Scientist: The target is the protealysin inhibitor emfourin, from Geodermatophilus: MTQRIQVEVTRTGGFGGLMTSRSADTDALPPEDARRLAELVDGLDLEALRIPPGRTRPVPDAFQYDISISRAGEHVRLRLHDPDVPAELRPLIQFVLQRT

The starting design is an 84-residue minibinder: SREEIVEELAEIFENYAKKGKFDYYFPRAFAKFILKNLDFEELKKLFKLLKERVDKYYFNYLSDYVLDYYVVRGKEEEFLKIIQ

Structure prediction before any mutation:
């Protein structure tokens, strides 16, 4: 691992608006999990992700995500409704939010 | 029978999850359906089957909708019994 990666995901919405917040940090994870987190983040085009999605549609009770990704002085913040989440971002969200 | 319905629902969600193509709509619709149509004991049975058969991401995504439902109604302890 050449760079520390930190990801924080906060999910809101759903039927009751419950907030769930989890984080993953390559410095705190077992080596296998740290490699997976790095793979998931390195596979993203972070500059492309800074541009908000061009569509919004009302979807009752859909989840909303607040995502923070930090890598080597780079820091990206995203706010996405579930229908607008890019497919390449879903494995990262899944990895960070998974319950053990 | 009601037991057969629970098993069929578990198979339906398991088959969705096995396809590996996530669709935000299906787990949400499935959660609404089971919360409307199953009683507490049936939900416990369903989630026991799903926990054993379904990938953890899909299981957790579905259960998070059920969690929302129970928590906002002040029934967190009932939710914990469902996912044991």
């Amino acid at each position: 691992m050449t760079q520390r990666i930190q990801v924080e995901v906060t999910r809101t919405g759903g039927f009751g608006g419950l907030m769930t917040s989890r984080s993953a940090d390559t410095d705190a994870l077992p080596p296998e999990d740290a490699r997976r987190l790095a793979e998931l983040v390195d596979g993203l085009d972070l500059e492309a992700l800074r541009i908000p999605p061009g569509r919004t549609r009302p979807v009752p009770d859909a989840f909303q995500y607040d995502i923070s990704i930090s890598r080597a002085g780079e820091h990206v913040r995203l706010r996405l409704h579930d229908p607008d989440v890019p497919a390449e971002l879903r494995p990262l969200i899944q990895f960070v939010l998974q319950r053990t | 029978s009601r037991e057969e319905i629970v098993e069929e629902l578990a198979e339906i969600f398991e088959n969705y999850a096995k396809k590996g193509k996530f669709d935000y709509y299906f787990p949400r619709a499935f959660a609404k359906f089971i919360l409307k149509n199953l009683d507490f004991e049936e939900l416990k049975k369903l989630f026991k089957l799903l926990k054993e058969r379904v990938d953890k991401y899909y299981f957790n995504y579905l259960s998070d909708y059920v969690l929302d439902y129970y928590v906002v109604r002040g029934k967190e302890e009932e939710f914990l019994k469902i996912i044991q």

Where do they meet?

Colleague: Mostly along binder helices 2 and 4. They face the target's glycine-rich loop carrying Phe15, a patch around Asp61 and Phe63, and a helical region with Asp82, Arg90 and Gln94. All structures and binding effects here are computed, not measured. Each mutant is compared with the parent, the best design so far.

Scientist: Would K56N tighten or loosen the grip on the target?

Colleague: Neither, the prediction suggests. Binder position 56, in helix 4, makes no lasting target contact as lysine or asparagine.

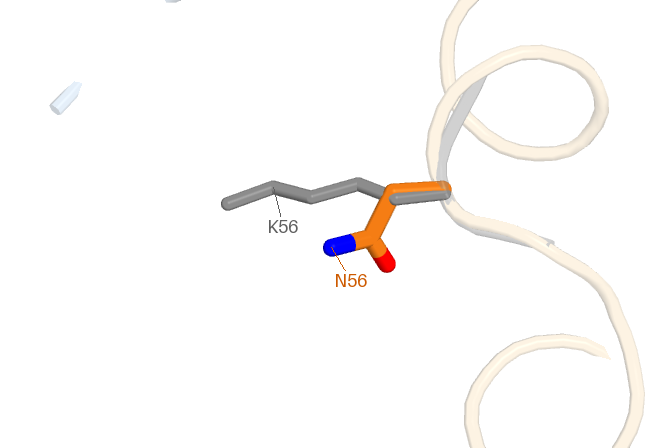
K56N, with the old side chain (gray) overlaid on the new (orange) and no target residue (blue elsewhere) near enough to draw. These views use one predicted model apiece and draw its polar contacts as dashes; the discussion ignores those that don't recur across predictions.

Scientist: Is F22I a worse binder than the parent?

Colleague: Yes, it is predicted to bind worse. The binder's loop residue Phe22 rests against target Arg90, and the mutant has no reliable pose. A flat ring probably suits arginine's guanidinium group better than a branched chain does.

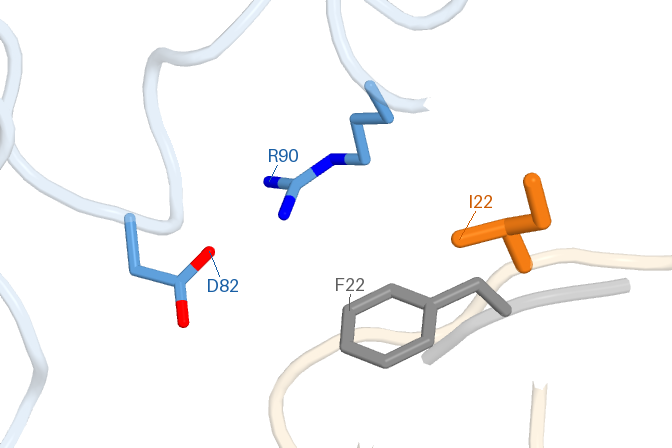
F22I beside target Asp82 and Arg90.

Scientist: Say what Y69N does to the interaction.

Colleague: Nothing notable; the modelled interaction holds. Either side chain, in helix 4, only grazes target Phe15, so there seems little to lose in this parent.

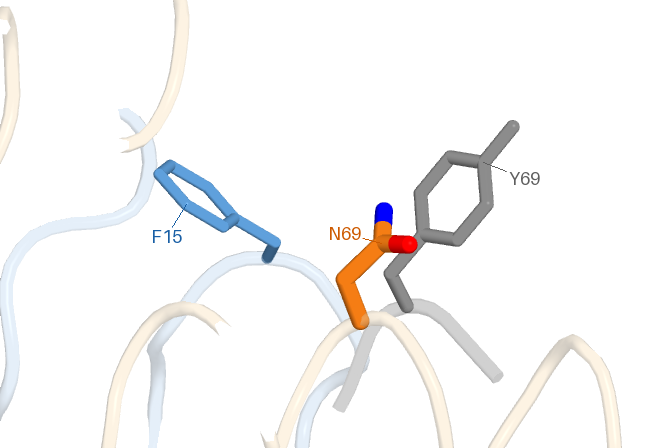
Y69N beside target Phe15.

Scientist: Does N60D strengthen or weaken the hold?

Colleague: Likely neither, as modelled. This helix 4 residue goes from brushing target Gln98 and Arg99 to brushing Gln94. Binder Ser63 loses its hydrogen bond to target Arg99 at no evident cost.

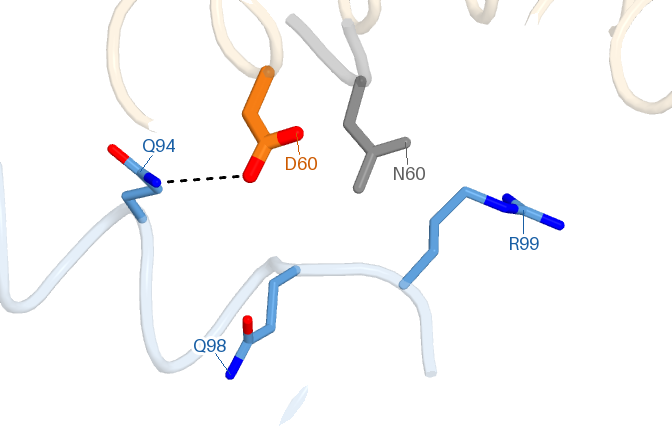
N60D near target Gln94, Gln98 and Arg99.

Scientist: Does I82L bind worse than the parent?

Colleague: No, predicted binding is about the same. Binder position 82 lies in helix 5, and neither residue engages the target consistently.

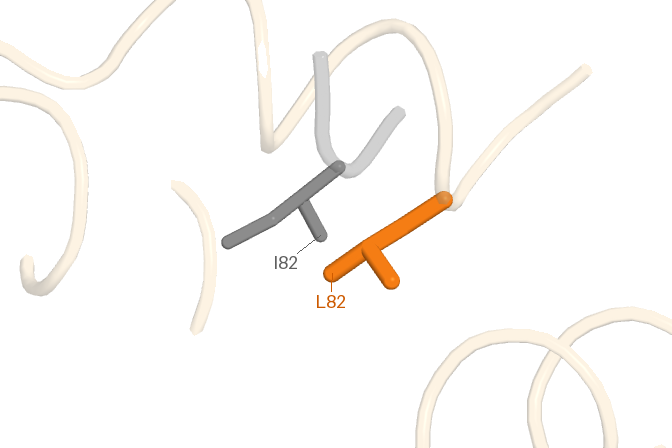
I82L, with no target residue close enough to show.

Scientist: What does F22Y/Y65S/D68Y do to the interaction?

Colleague: It loosens it greatly in the prediction, leaving no dependable pose. Besides altering the ring beside target Arg90, it replaces two helix 4 residues. Binder Tyr65 lay against target Gly14, Phe15 and Phe63, and binder Asp68 hydrogen-bonded to the backbone of target Phe15 and Leu18. Serine may be too small and tyrosine too bulky, but the swaps cannot be judged separately.

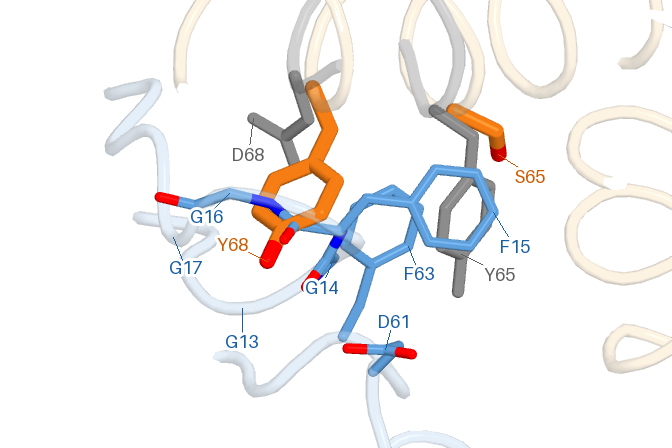
D68Y and Y65S, overlaid on the parent's pose, by target Gly14, Phe15, Gly16 and Phe63.

Scientist: Would V72E tighten or loosen the grip?

Colleague: Neither, going by the model. The binder's loop residue Val72 leans on target Gly16, which glutamate merely skims. Binder Asp68 gains a hydrogen bond to the target's Gly17 backbone, perhaps compensating.

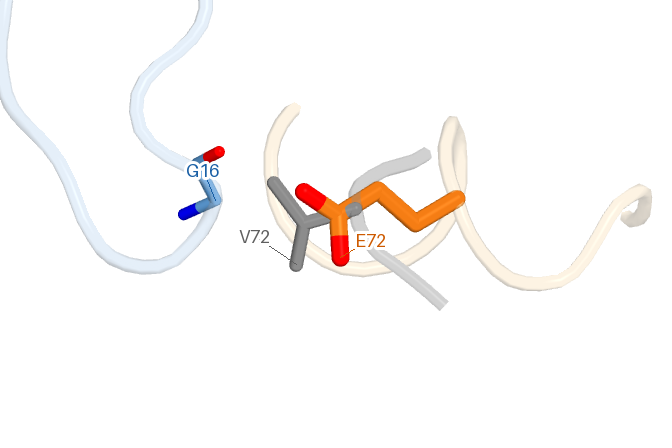
V72E beside target Gly16.

Scientist: Is L67V a poorer binder than the parent?

Colleague: No, it is expected to bind similarly. Binder Leu67, in helix 4, has no regular target contact, and valine hardly reaches target Arg99.

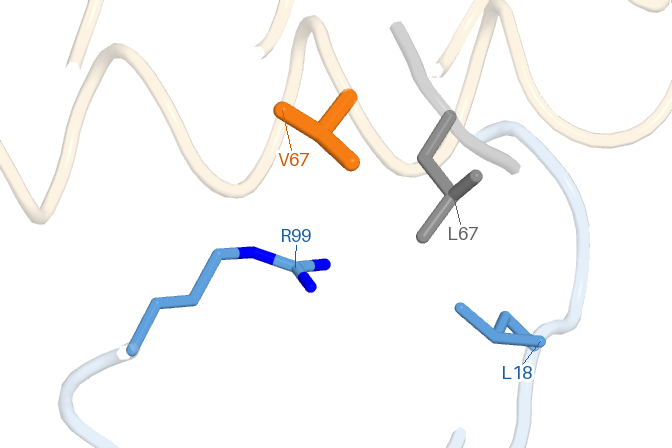
L67V near target Leu18 and Arg99.

Scientist: Tell me how K32I affects the interaction.

Colleague: It loosens the predicted interaction, and the pose becomes uncertain. Binder Lys32, in helix 2, lays its chain against target Phe15 and forms a salt bridge with target Asp61. Isoleucine cannot supply that charge, which probably explains the loss.

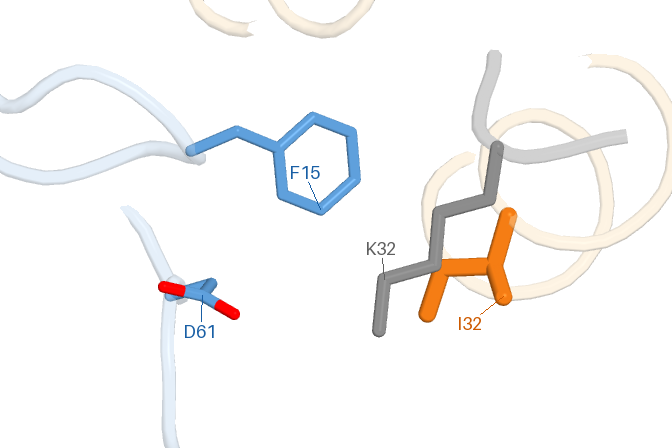
K32I beside target Phe15 and Asp61.

Scientist: Would Y61H firm up or slacken the grip?

Colleague: Slacken it sharply, by the prediction, with no trustworthy pose. Binder Tyr61, in helix 4, touches target Phe63 and hydrogen-bonds to target Asp82. Histidine can donate a hydrogen bond too, but may be too short.

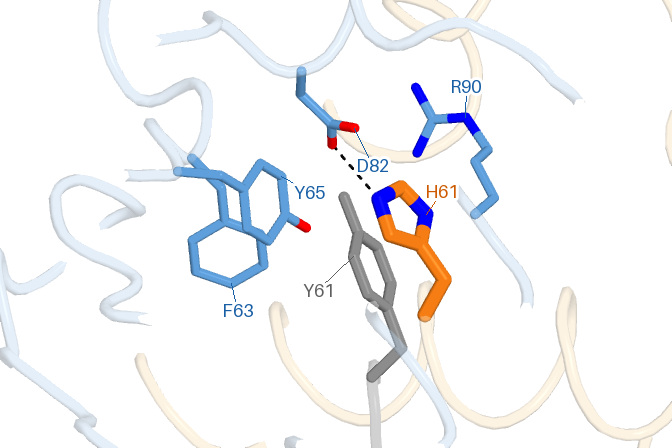
Y61H among target Phe63, Tyr65, Asp82 and Arg90.

Scientist: Is R28M a worse binder than the parent?

Colleague: No, it is predicted to bind far better, and becomes the parent. Binder Arg28, in helix 2, touched target Phe15 and Asp61 and hydrogen-bonded to the Pro60 backbone. Methionine gives up that bond, keeps the other contacts and adds target Ala62. A flexible nonpolar chain plausibly fits beside Phe15 without the cost of partly burying a charge.

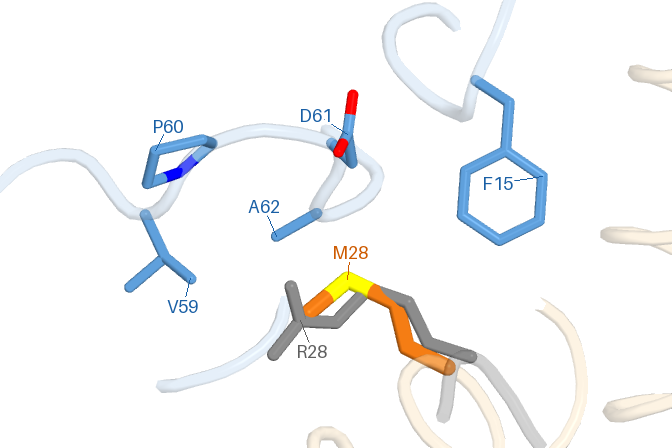
R28M by target Phe15, Pro60, Asp61 and Ala62.

Scientist: Say what Y61K does to the interaction.

Colleague: It loosens the modelled interaction severely, and no convincing pose remains. Lysine could in principle pair with target Asp82, as binder Tyr61 did, but lacks the ring that met target Phe63. Taken with the histidine result, this suggests that a large aromatic matters here.

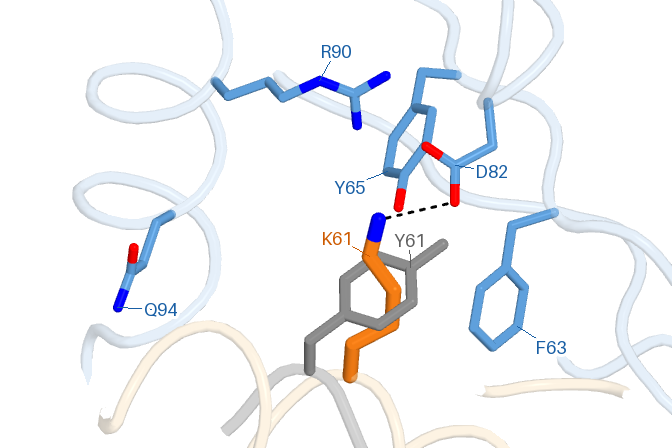
Y61K among target Phe63, Asp82, Arg90 and Gln94.

Scientist: Would V72G tighten or loosen the grip?

Colleague: Tighten it, the prediction says, so it carries forward. Valine pressed against target Gly16 and Leu18, while glycine scarcely meets them. Binder Asp68 gains contact with target Phe63 and a hydrogen bond to the Gly17 backbone, and binder Leu67 reaches target Arg99. Removing the side chain may let the helix settle closer. The Gly17 bond alone is an unlikely explanation, since V72E makes it too.

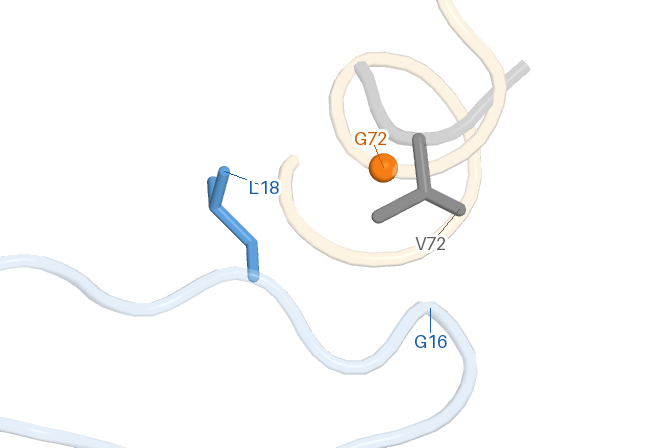
V72G beside target Gly16 and Leu18.

Scientist: Does D64V/Y65V/D68V bind worse than the parent?

Colleague: Yes, far worse in the prediction, with no credible pose. Binder Asp64 formed salt bridges with target Arg11 and Arg99. Binder Tyr65 and Asp68 hydrogen-bonded to the target backbone, at Phe63 and from Phe15 to Leu18 respectively. Valine side chains can do none of this and also favor helices less, though the swaps' individual costs are unknown.

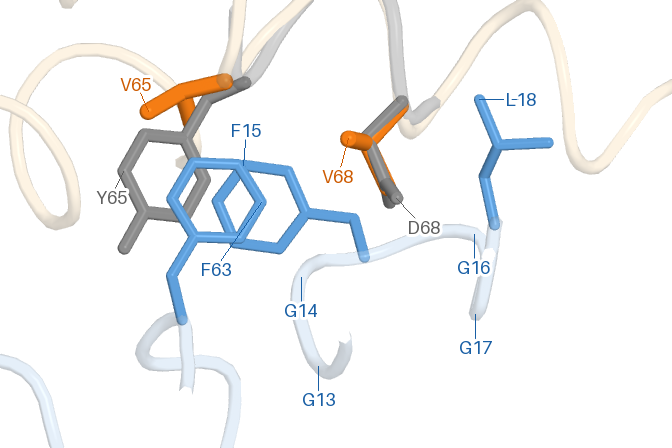
D68V and Y65V, overlaid on the parent's pose, by target Gly13 through Leu18 and Phe63.

Scientist: What does Y24F/Y57W/Y61W do to the interaction?

Colleague: It tightens the computed interaction, giving a new parent. In binder helix 2, Phe24 keeps tyrosine's contacts with target Val59, Asp82 and Pro83 and adds Ala62. In helix 4, Trp57 stays against target Arg90 and Gln94 and gains a hydrogen bond to the Arg90 backbone, while Trp61 preserves the bond to target Asp82. Tryptophan offers both a broad ring and an NH donor, which may help, but no single swap can take the credit.

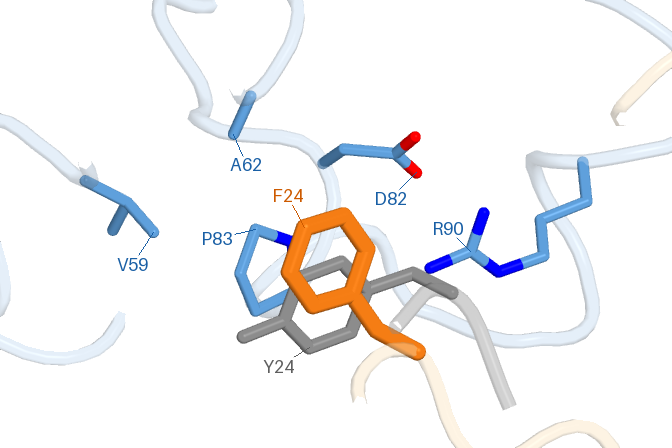
Y24F among target Val59, Ala62, Asp82 and Pro83.

Scientist: Would F24Y/K56H/Y65R strengthen or weaken the hold?

Colleague: Weaken it greatly, as modelled. Binder Tyr24 loses target Val59 and Ala62, while position 56 still only grazes target Gln94. Binder Arg65 forms a salt bridge with target Asp82, but loses tyrosine's bond to the Phe63 backbone and sits near the target's positive Arg11. Binder Trp61 also loses its bond to target Asp82. Any of these changes could contribute.

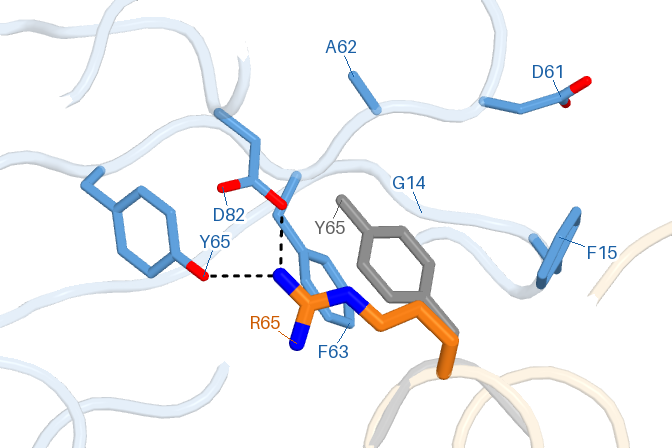
Y65R by target Phe15, Ala62, Phe63, Tyr65 and Asp82.

Scientist: Is Y69Q a worse binder than the parent?

Colleague: Yes, predicted binding is far worse. Binder Tyr69 now rests on target Phe15. Glutamine does too, but the pose shifts, and binder Met28, Ala31 and Lys32 all lose Phe15. The ring may help hold this parent's arrangement together. Y69N was tolerated in the starting design, where that contact was marginal.

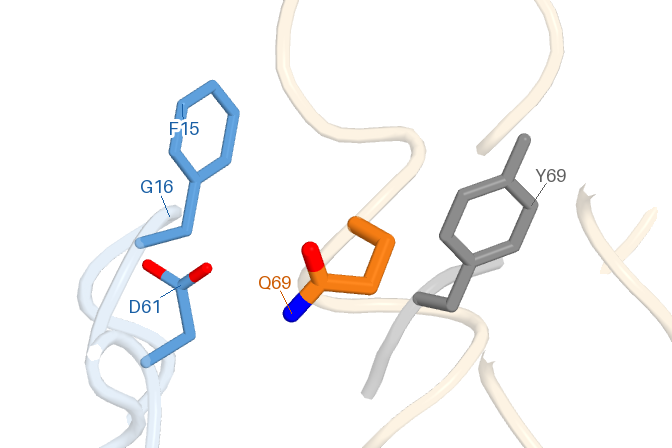
Y69Q by target Phe15, Gly16 and Asp61.

Scientist: Say what L35V/N60R/Y65R does to the interaction.

Colleague: It loosens the predicted interaction greatly. Binder Val35, in helix 2, still touches target Phe15 as leucine did, but Arg60 loses asparagine's hydrogen bond to target Gln94. Binder Arg65 pairs with target Asp82, yet leaves Phe15 and approaches the positive Arg90. Binder Phe22 also loses target Arg90. Y65R is suspect, being in two much weaker mutants, but never appears alone.

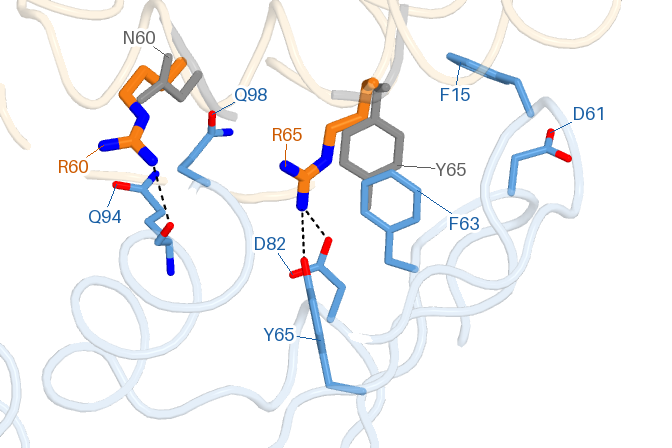
Y65R and N60R by target Phe15, Phe63, Asp82, Gln94 and Gln98.

Scientist: Which design comes out best overall?

Colleague: The one carrying Y24F/R28M/Y57W/Y61W/V72G, with a confidently modelled interface and far better predicted binding than the start: SREEIVEELAEIFENYAKKGKFDFYFPMAFAKFILKNLDFEELKKLFKLLKERVDKWYFNWLSDYVLDYYVGRGKEEEFLKIIQ

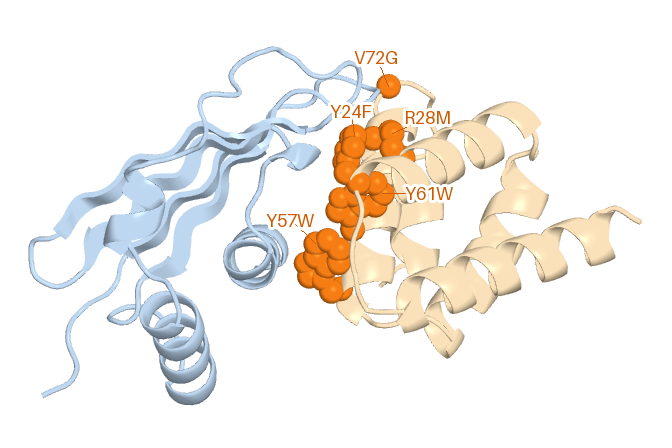
The final complex, target pale blue and binder pale orange, with side chains that differ from the start as orange spheres.

Scientist: So what does this target want from a binder?

Colleague: The predictions favor a largely nonpolar cradle for target Phe15, built from binder Met28, Ala31, Leu35, Tyr65 and Tyr69, with Lys32 lining it and pairing with target Asp61. They also favor binder Asp68 bonding to the backbone of the target's glycine-rich loop, Asp64 facing target Arg11, and glycine at binder position 72.

Around target Asp82, Pro83 and Arg90, they favor aromatics: binder Phe22, Phe24, Trp57 and Trp61, the last large enough to reach Asp82 with a hydrogen bond. The evidence for positions 24, 57, 64, 65 and 68, and for tryptophan at 61, comes only from combined swaps.

They argue against isoleucine at binder position 22 or 32, histidine or lysine at 61, glutamine at 69 once that ring is engaged, and probably arginine at 65, where a new salt bridge comes with nearby like charges.